User: My target is the bacterial glycine cleavage system H protein: MSQVPEDLKYTRNHEWVRVEADGSVTVGITEHAQESLGDLVFVEPPEAGTQVQAEEACAVVESVKAASDVYAPISGEVTQGNEALADNPEAVNTDPYGDGWIMRIQPADTSEIDGLLDAAAYQELVADEG

My starting design is a 90-residue minibinder: SEAERLFRELEELKERITRLRRRIRKGADEEIFRELKELAREFHNLKIEYKRRPGDEENERLIEALKELRRKLREVLRLMRKMLEEEENQ

A model of the two together, with the target as the first chain:
């Protein structure tokens, strides 16, 4: 079973979301998502200053066999993309919930966070997919 | 110099990508998958070596070579994925 940390929120597109103490959110892809993609060879995080809306494609992850968009889980301003992934995309595979983070967003509307899946709901989604 | 060595390695990678592109057009296989992963890792290692160079960050020749190699590698990856999709649909 893929790890699904209990203290995070999730999207139906297999992104995870951590709410930081300063109110920003950190976003990456789940262990399940990175397993499905395989070893990543390129990651394109968004640039700082980018405005995003919830469910907008804003980053790209690529393996040899697949390319996938990463969607903003909430609306806001990207404050930081993880520049380390430009040189070390496999951090997403080896540490998806830590060093493999992709972007940070300053929420425009923090109530959107309440609409995200908790760990139990995400685990059910992954189990149904198979 | 270190800069000259890096440039030669980047040019060598570009040649390998060109040859690999021709092989992909004849049909994808598991060896091509491994070679693409290796090329991507080698490209990233050269970027890391460039960033670790003591001295001038303004080597525009190396910067342009890195940008071109990145673009070529990503184009070949897109071709590979396209060929895999076509084979699955046959």
């Amino acid at each position: 079973m893929s790890q699904v940390p209990e203290d995070l929120k999730y999207t139906r597109n297999h992104e995870w979301v951590r709410v930081e103490a300063d109110g920003s959110v950190t976003v990456g892809i789940t262990e399940h998502a990175q397993e499905s993609l395989g070893d990543l060879v390129f990651v394109e995080p968004p640039e700082a200053g980018t405005q995003v809306q919830a469910e907008e494609a804003c980053a790209v992850v690529e393996s040899v066999k697949a390319a996938s968009d990463v969607y903003a889980p909430i609306s806001g301003e990207v404050t930081q993309g993880n520049e380390a992934l430009a040189d070390n995309p496999e951090a997403v595979n080896t540490d998806p919930y830590g060093d493999g983070w992709i972007m940070r967003i300053q929420p425009a509307d923090t109530s959107e966070i309440d609409g995200l899946l908790d760990a139990a709901a995400y685990q059910e989604l992954v189990a149904d997919e198979g | 110099s270190e800069a000259e060595r890096l440039f030669r390695e980047l040019e060598e990678l570009k040649e390998r990508i060109t040859r690999l592109r021709r092989r992909i057009r004849k049909g994808a296989d598991e060896e091509i998958f491994r070679e693409l992963k290796e090329l991507a890792r080698e490209f990233h290692n050269l970027k890391i070596e460039y960033k670790r160079r003591p001295g001038d960050e303004e080597n525009e020749r190396l910067i342009e070579a890195l940008k071109e190699l990145r673009r070529k590698l990503r184009e070949v990856l897109r071709l590979m994925r396209k060929m895999l999709e076509e084979e699955e649909n046959q």

How does it sit on the target?

Model: The binder's second and third helices cover a hydrophobic patch formed by the target's Val41, Phe42 and Val64. Binder residues Phe43, Leu73 and Leu77 gather around Phe42, while its lysines and arginines pair with nearby target acids, including Glu44, Glu62 and Asp87. All structures and outcomes here are computed predictions about the interface, not measurements.

User: What does H44M do?

Model: It gives a predicted gain and becomes the working design. On helix 2, His44 hydrogen-bonds to the backbone of the target's Val41 and Ala86. Methionine gives up those bonds and lies against target Phe42, Glu44 and Ala86. The binder shifts, and its Lys37 leaves target Asp39 for Val41. A flexible, nonpolar side chain may suit the edge of the hydrophobic patch better.

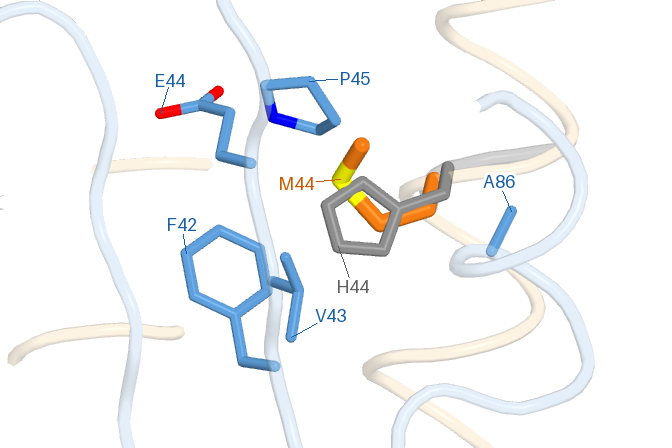
H44M near target Phe42, Glu44 and Ala86, with the old binder laid onto the new pose, the old side chain gray, the new one orange and target residues blue. In every panel, a dashed line is a polar contact in that particular model; only those that persist from model to model count as bonds in the text.

User: What about L73V?

Model: This swap is predicted to be tolerated, with little change, so the working design keeps Leu73. The shorter valine on helix 3 only grazes target Phe42, which suggests that close contact from this position is not essential.

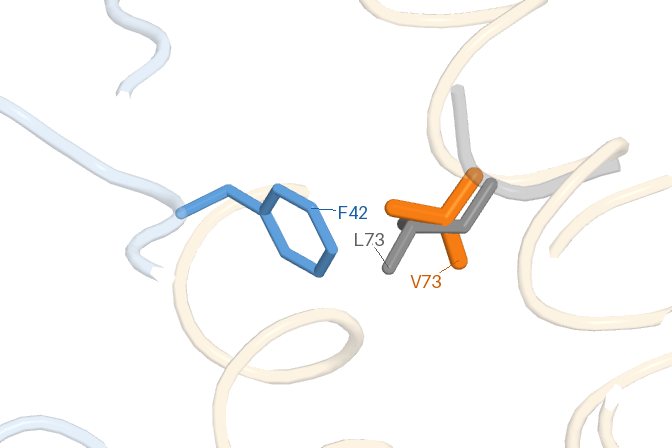
L73V beside target Phe42.

User: And F43Y/L73A/E85Q?

Model: The predicted loss is large. The variant cannot be placed reliably, so its contacts are unknown. Binder Phe43 and Leu73 normally meet target Phe42, while Glu85 of the binder has no steady partner. Adding a hydroxyl and shortening the leucine may spoil that fit, but the swaps cannot be separated.

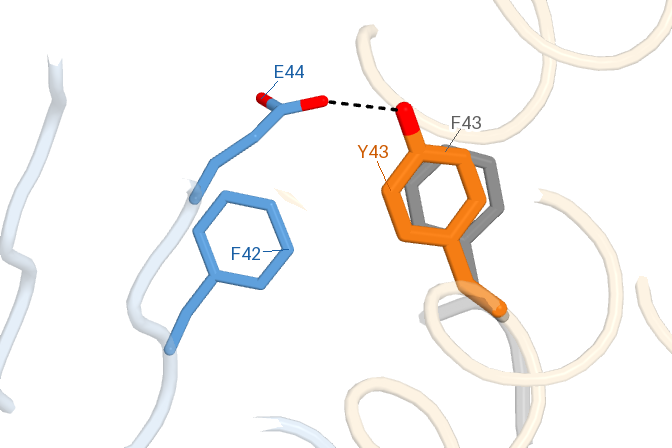
F43Y with target Phe42 and Glu44.

User: How does R81L fare?

Model: It is expected to hurt badly. On helix 3, Arg81 forms a salt bridge with target Glu62 and a hydrogen bond to the backbone of target Ser63. Leucine still touches the target's Val64 and Lys65 but can make neither polar link, so arginine's charged tip probably matters.

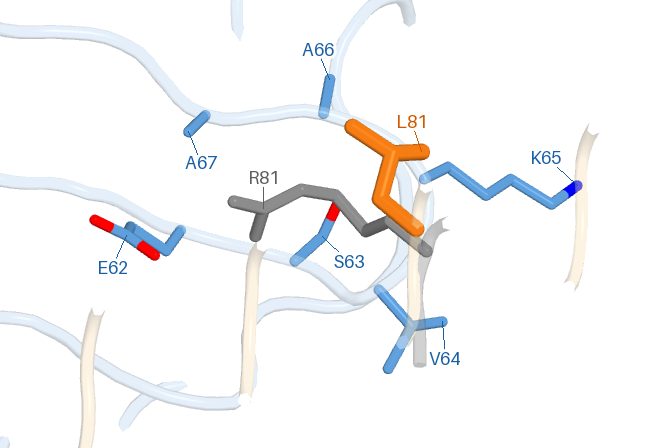
R81L alongside target residues Glu62 through Ala67.

User: What happens with F33W/R70F?

Model: The modelled interaction gets weaker. Binder Trp33 meets target Val41 and Val64 just as phenylalanine does. Binder Phe70 reaches target Phe42 but sacrifices arginine's salt bridge to target Glu44, and the binder's Phe43 loses its own contact with Phe42. The new aromatic contact may not repay those losses.

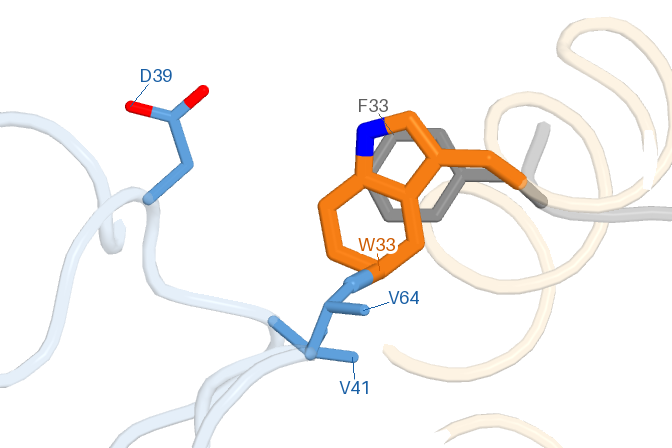
F33W near target Asp39, Val41 and Val64.

User: And M44Q/K51Y/R70K?

Model: This variant is predicted to be very damaging. Binder Gln44 adds a hydrogen bond to the backbone of target Val43, and Lys70 preserves the salt bridge to target Glu44. However, Tyr51 cannot keep lysine's charge pairing with target Glu47, and the binder's Arg74 and Leu77 come away from target Phe42. Poorer coverage of that ring may outweigh the added bond.

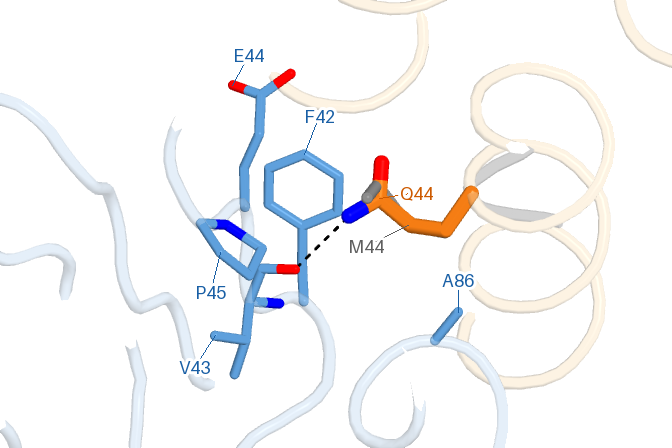
M44Q with target Phe42, Val43 and Ala86.

User: What does M44W/R52M do?

Model: It brings a large predicted loss. Unlike methionine, binder Trp44 misses target Phe42, resting on the target's Val43, Glu44 and Ala86. Binder Leu77 also loses Phe42, and replacing Arg52 removes a salt bridge to target Glu83. Either the added bulk or the missing charge could be responsible.

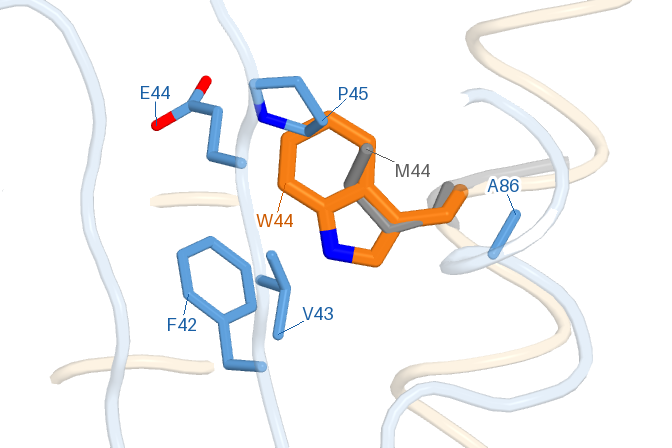
M44W among target Phe42, Val43, Glu44 and Ala86.

User: How about N45Q/R81L?

Model: The modelled interaction gets much weaker, and no dependable pose emerges. The swaps alter binder Asn45, which hydrogen-bonds to target Asp87, and remove the arginine that holds target Glu62 and Ser63. R81L is very damaging alone, so this says little about N45Q.

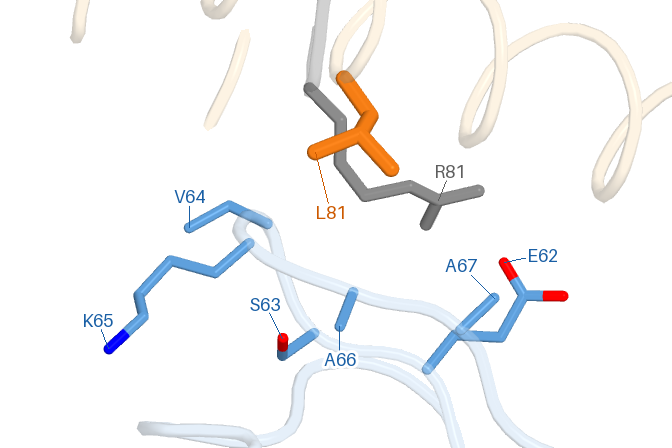
R81L near target Glu62, Ser63, Val64 and Lys65.

User: What about F43A?

Model: That is expected to hurt. Phe43 on helix 2 leans against target Phe42, whereas alanine makes no lasting contact. Binder Phe33 also loses target Val41, and binder Arg74 loses target Val60, so the ring may help seat both helices.

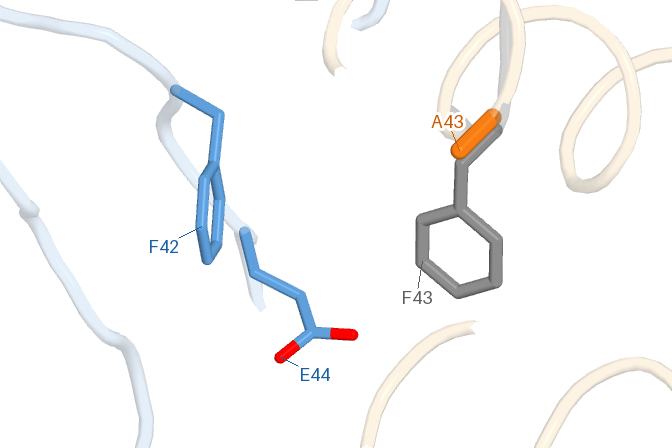
F43A beside target Phe42 and Glu44.

User: And A40M/K47L/R74I?

Model: A large loss is predicted, with no trustworthy placement of the binder. In the working design, Lys47 and Arg74 pair with target Glu44 and Glu62 respectively, and the small Ala40 sits against target Phe42. The variant removes both charges and may crowd that ring, though no single cause is isolated.

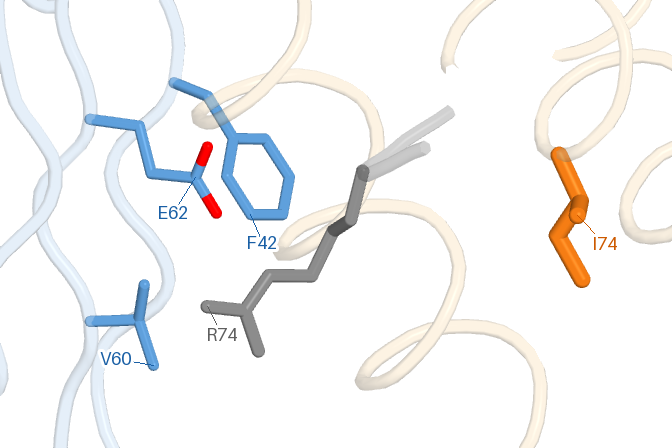
R74I with target Phe42, Val60 and Glu62, the variant laid onto the earlier design's pose.

User: What comes of K47Q/E85D?

Model: The pair is predicted to be highly damaging. Neutral Gln47 merely brushes target Glu44, where lysine makes a salt bridge, and binder Asn45 loses its hydrogen bond to target Asp87. Binder position 85 has no steady contact either way, making the lost charge the likelier cause.

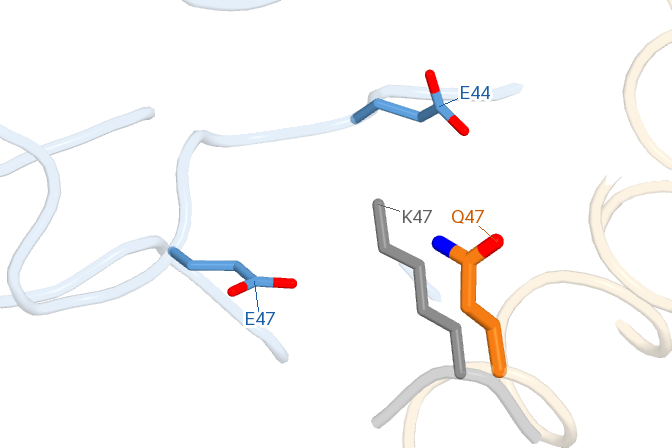
K47Q near target Glu44 and Glu47.

User: How does F33N/F43L fare?

Model: It is expected to hurt severely, and its pose is too uncertain to read. Binder Phe33 normally covers target Val41 and Val64, while binder Phe43 meets target Phe42. Trading these rings for a polar amide and a smaller leucine plausibly leaves the hydrophobic patch poorly matched.

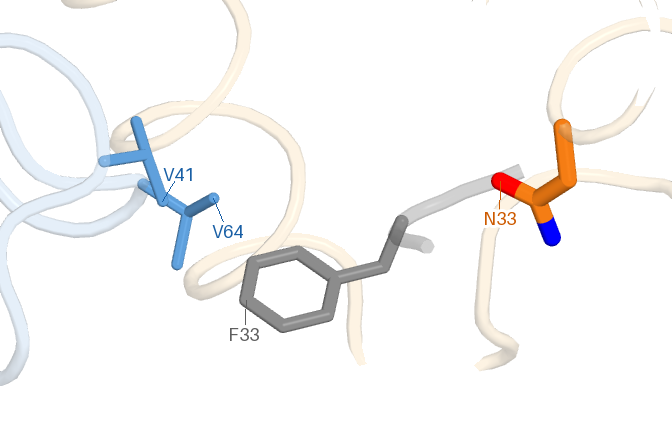
F33N with target Val41 and Val64, the variant laid onto the earlier design's pose.

User: And M44Y/R70L?

Model: The predicted loss is large, and the variant finds no reliable position. Tyrosine puts a rigid ring where binder Met44 fits among target Phe42, Glu44 and Ala86, and leucine cannot reproduce binder Arg70's salt bridge to Glu44. Either swap could contribute.

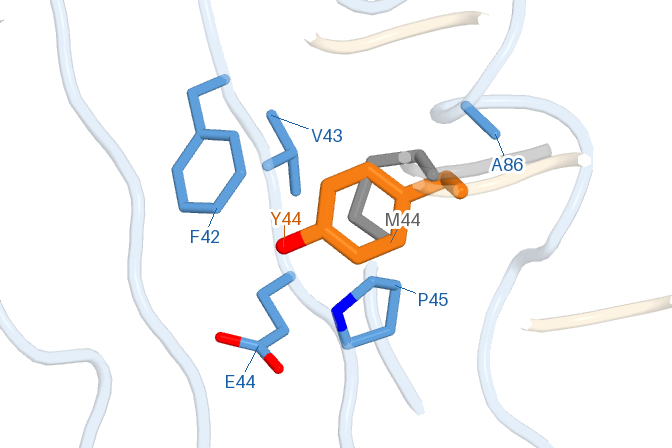
M44Y near target Phe42, Glu44 and Ala86.

User: What does R70K/L77V do?

Model: It weakens the modelled interaction. Binder Lys70 retains the salt bridge to target Glu44. Val77, further along helix 3, still touches target Glu62 but loses leucine's contact with target Phe42, and binder Phe43 loses that ring too. Valine may be too short, although it is not tested alone.

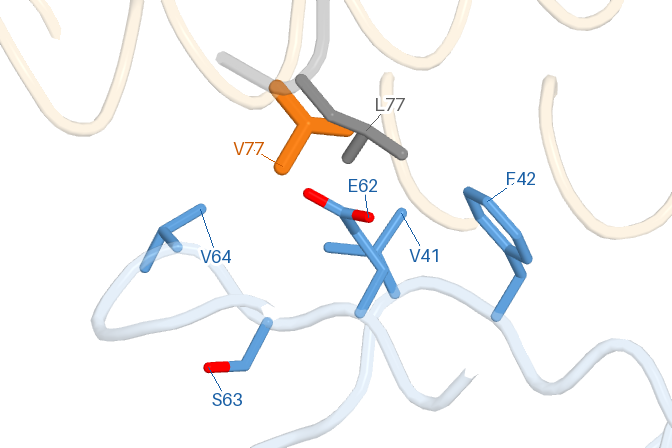
L77V with target Val41, Phe42 and Glu62.

User: What about R41K/R52S/R74A?

Model: This is predicted to be damaging. Binder Lys41 stays against target Asp87 without arginine's salt bridge. Ser52 loses target Glu83, and Ala74 gives up target Phe42, Val60 and Glu62. The binder's Arg70 picks up Phe42 and Glu62, but apparently cannot compensate.

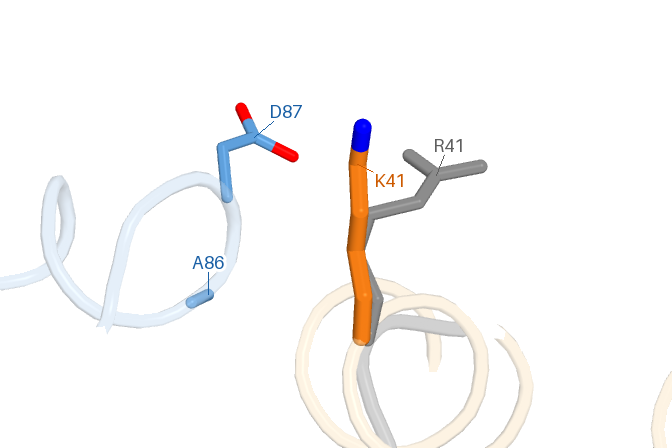
R41K beside target Ala86 and Asp87.

User: And R41K/L77I?

Model: The modelled interaction gets stronger, and both swaps enter the working design. Binder Lys41 trades the salt bridge with target Asp87 for a hydrogen bond to its backbone, and also touches target Pro89. Ile77 keeps target Phe42 and Glu62 and adds target Val41, though binder Ala40 loses Phe42. Isoleucine's branching may fit the patch better, but the gain belongs to the pair.

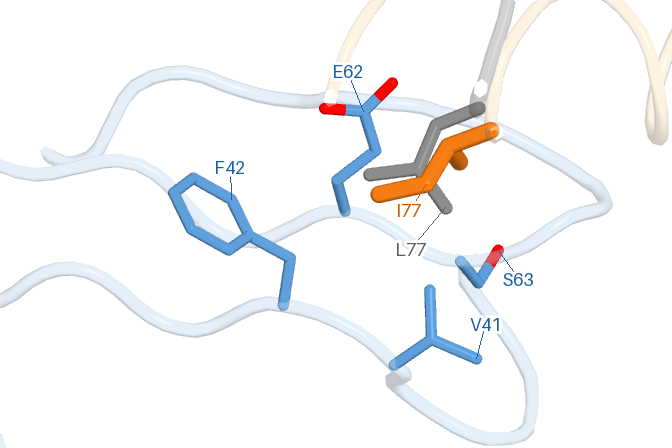
L77I among target Val41, Phe42 and Glu62.

User: What happens with F33I/K51Y/R52K?

Model: Together they are expected to help, and the working design takes all three. On helix 2, Ile33 keeps target Val64 but lets go of target Val41. Tyr51 lies against target Glu47 as lysine does, and Lys52 maintains the salt bridge to target Glu83. Binder Ala40 regains target Phe42, but these modest changes do not clearly explain the gain.

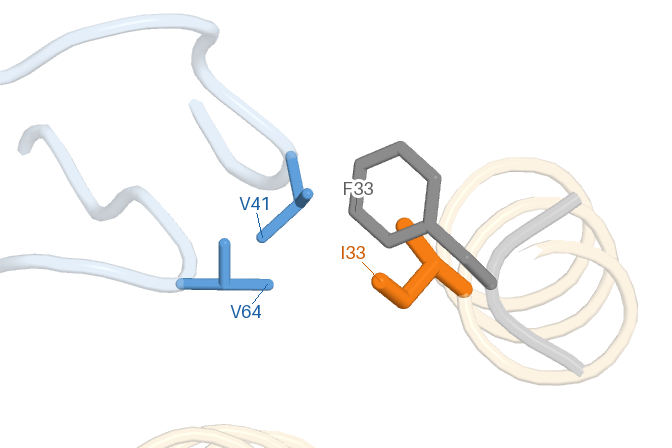
F33I near target Val41 and Val64.

User: How about I77Y?

Model: That gives a large predicted loss, so Ile77 stays. Tyrosine still touches target Val41 and Phe42 but loses target Glu62. Binder Arg74 also leaves Phe42, and binder Leu84 leaves target Val64, suggesting that the larger ring unsettles helix 3.

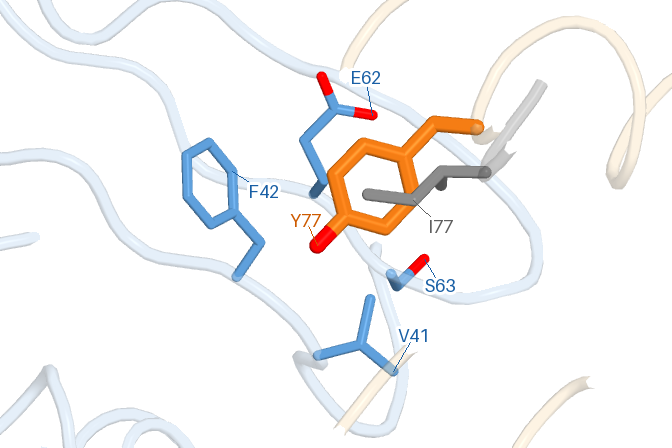
I77Y with target Val41, Phe42 and Glu62.

User: Which design is best overall?

Model: The design carrying F33I/R41K/H44M/K51Y/R52K/L77I shows a large predicted gain over the start, with a confidently modelled interface. Its sequence is: SEAERLFRELEELKERITRLRRRIRKGADEEIIRELKELAKEFMNLKIEYYKRPGDEENERLIEALKELRRKLREVIRLMRKMLEEEENQ

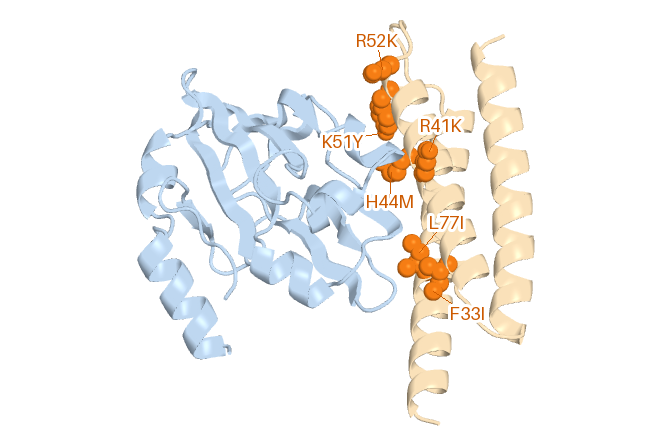
The whole final complex, with the target pale blue, the binder pale orange and side chains that differ from the start as orange spheres.

User: What does this target want from a binder?

Model: The predictions favor a close nonpolar fit around target Phe42, supplied by the binder's small Ala40, aromatic Phe43, flexible Met44 and branched Ile77. Binder position 73 accepts leucine or valine, while the binder's Ile33, Met80 and Leu84 cover target Val64.

Around that core, they favor positive side chains facing the target's acids: binder Arg81 and Arg74 at Glu62, binder Lys47 and Arg70 at Glu44, and binder Lys52 at Glu83. Binder Asn45 adds a hydrogen bond to target Asp87. The evidence is clearest for binder positions 43, 44, 77 and 81, where single swaps change the outcome.

They disfavor shrinking binder Phe43 to alanine, putting tyrosine at 77 or replacing Arg81 with leucine. Combined swaps also caution, less directly, against large rings at binder position 44 and against removing the charges that face target Glu44 and Glu62.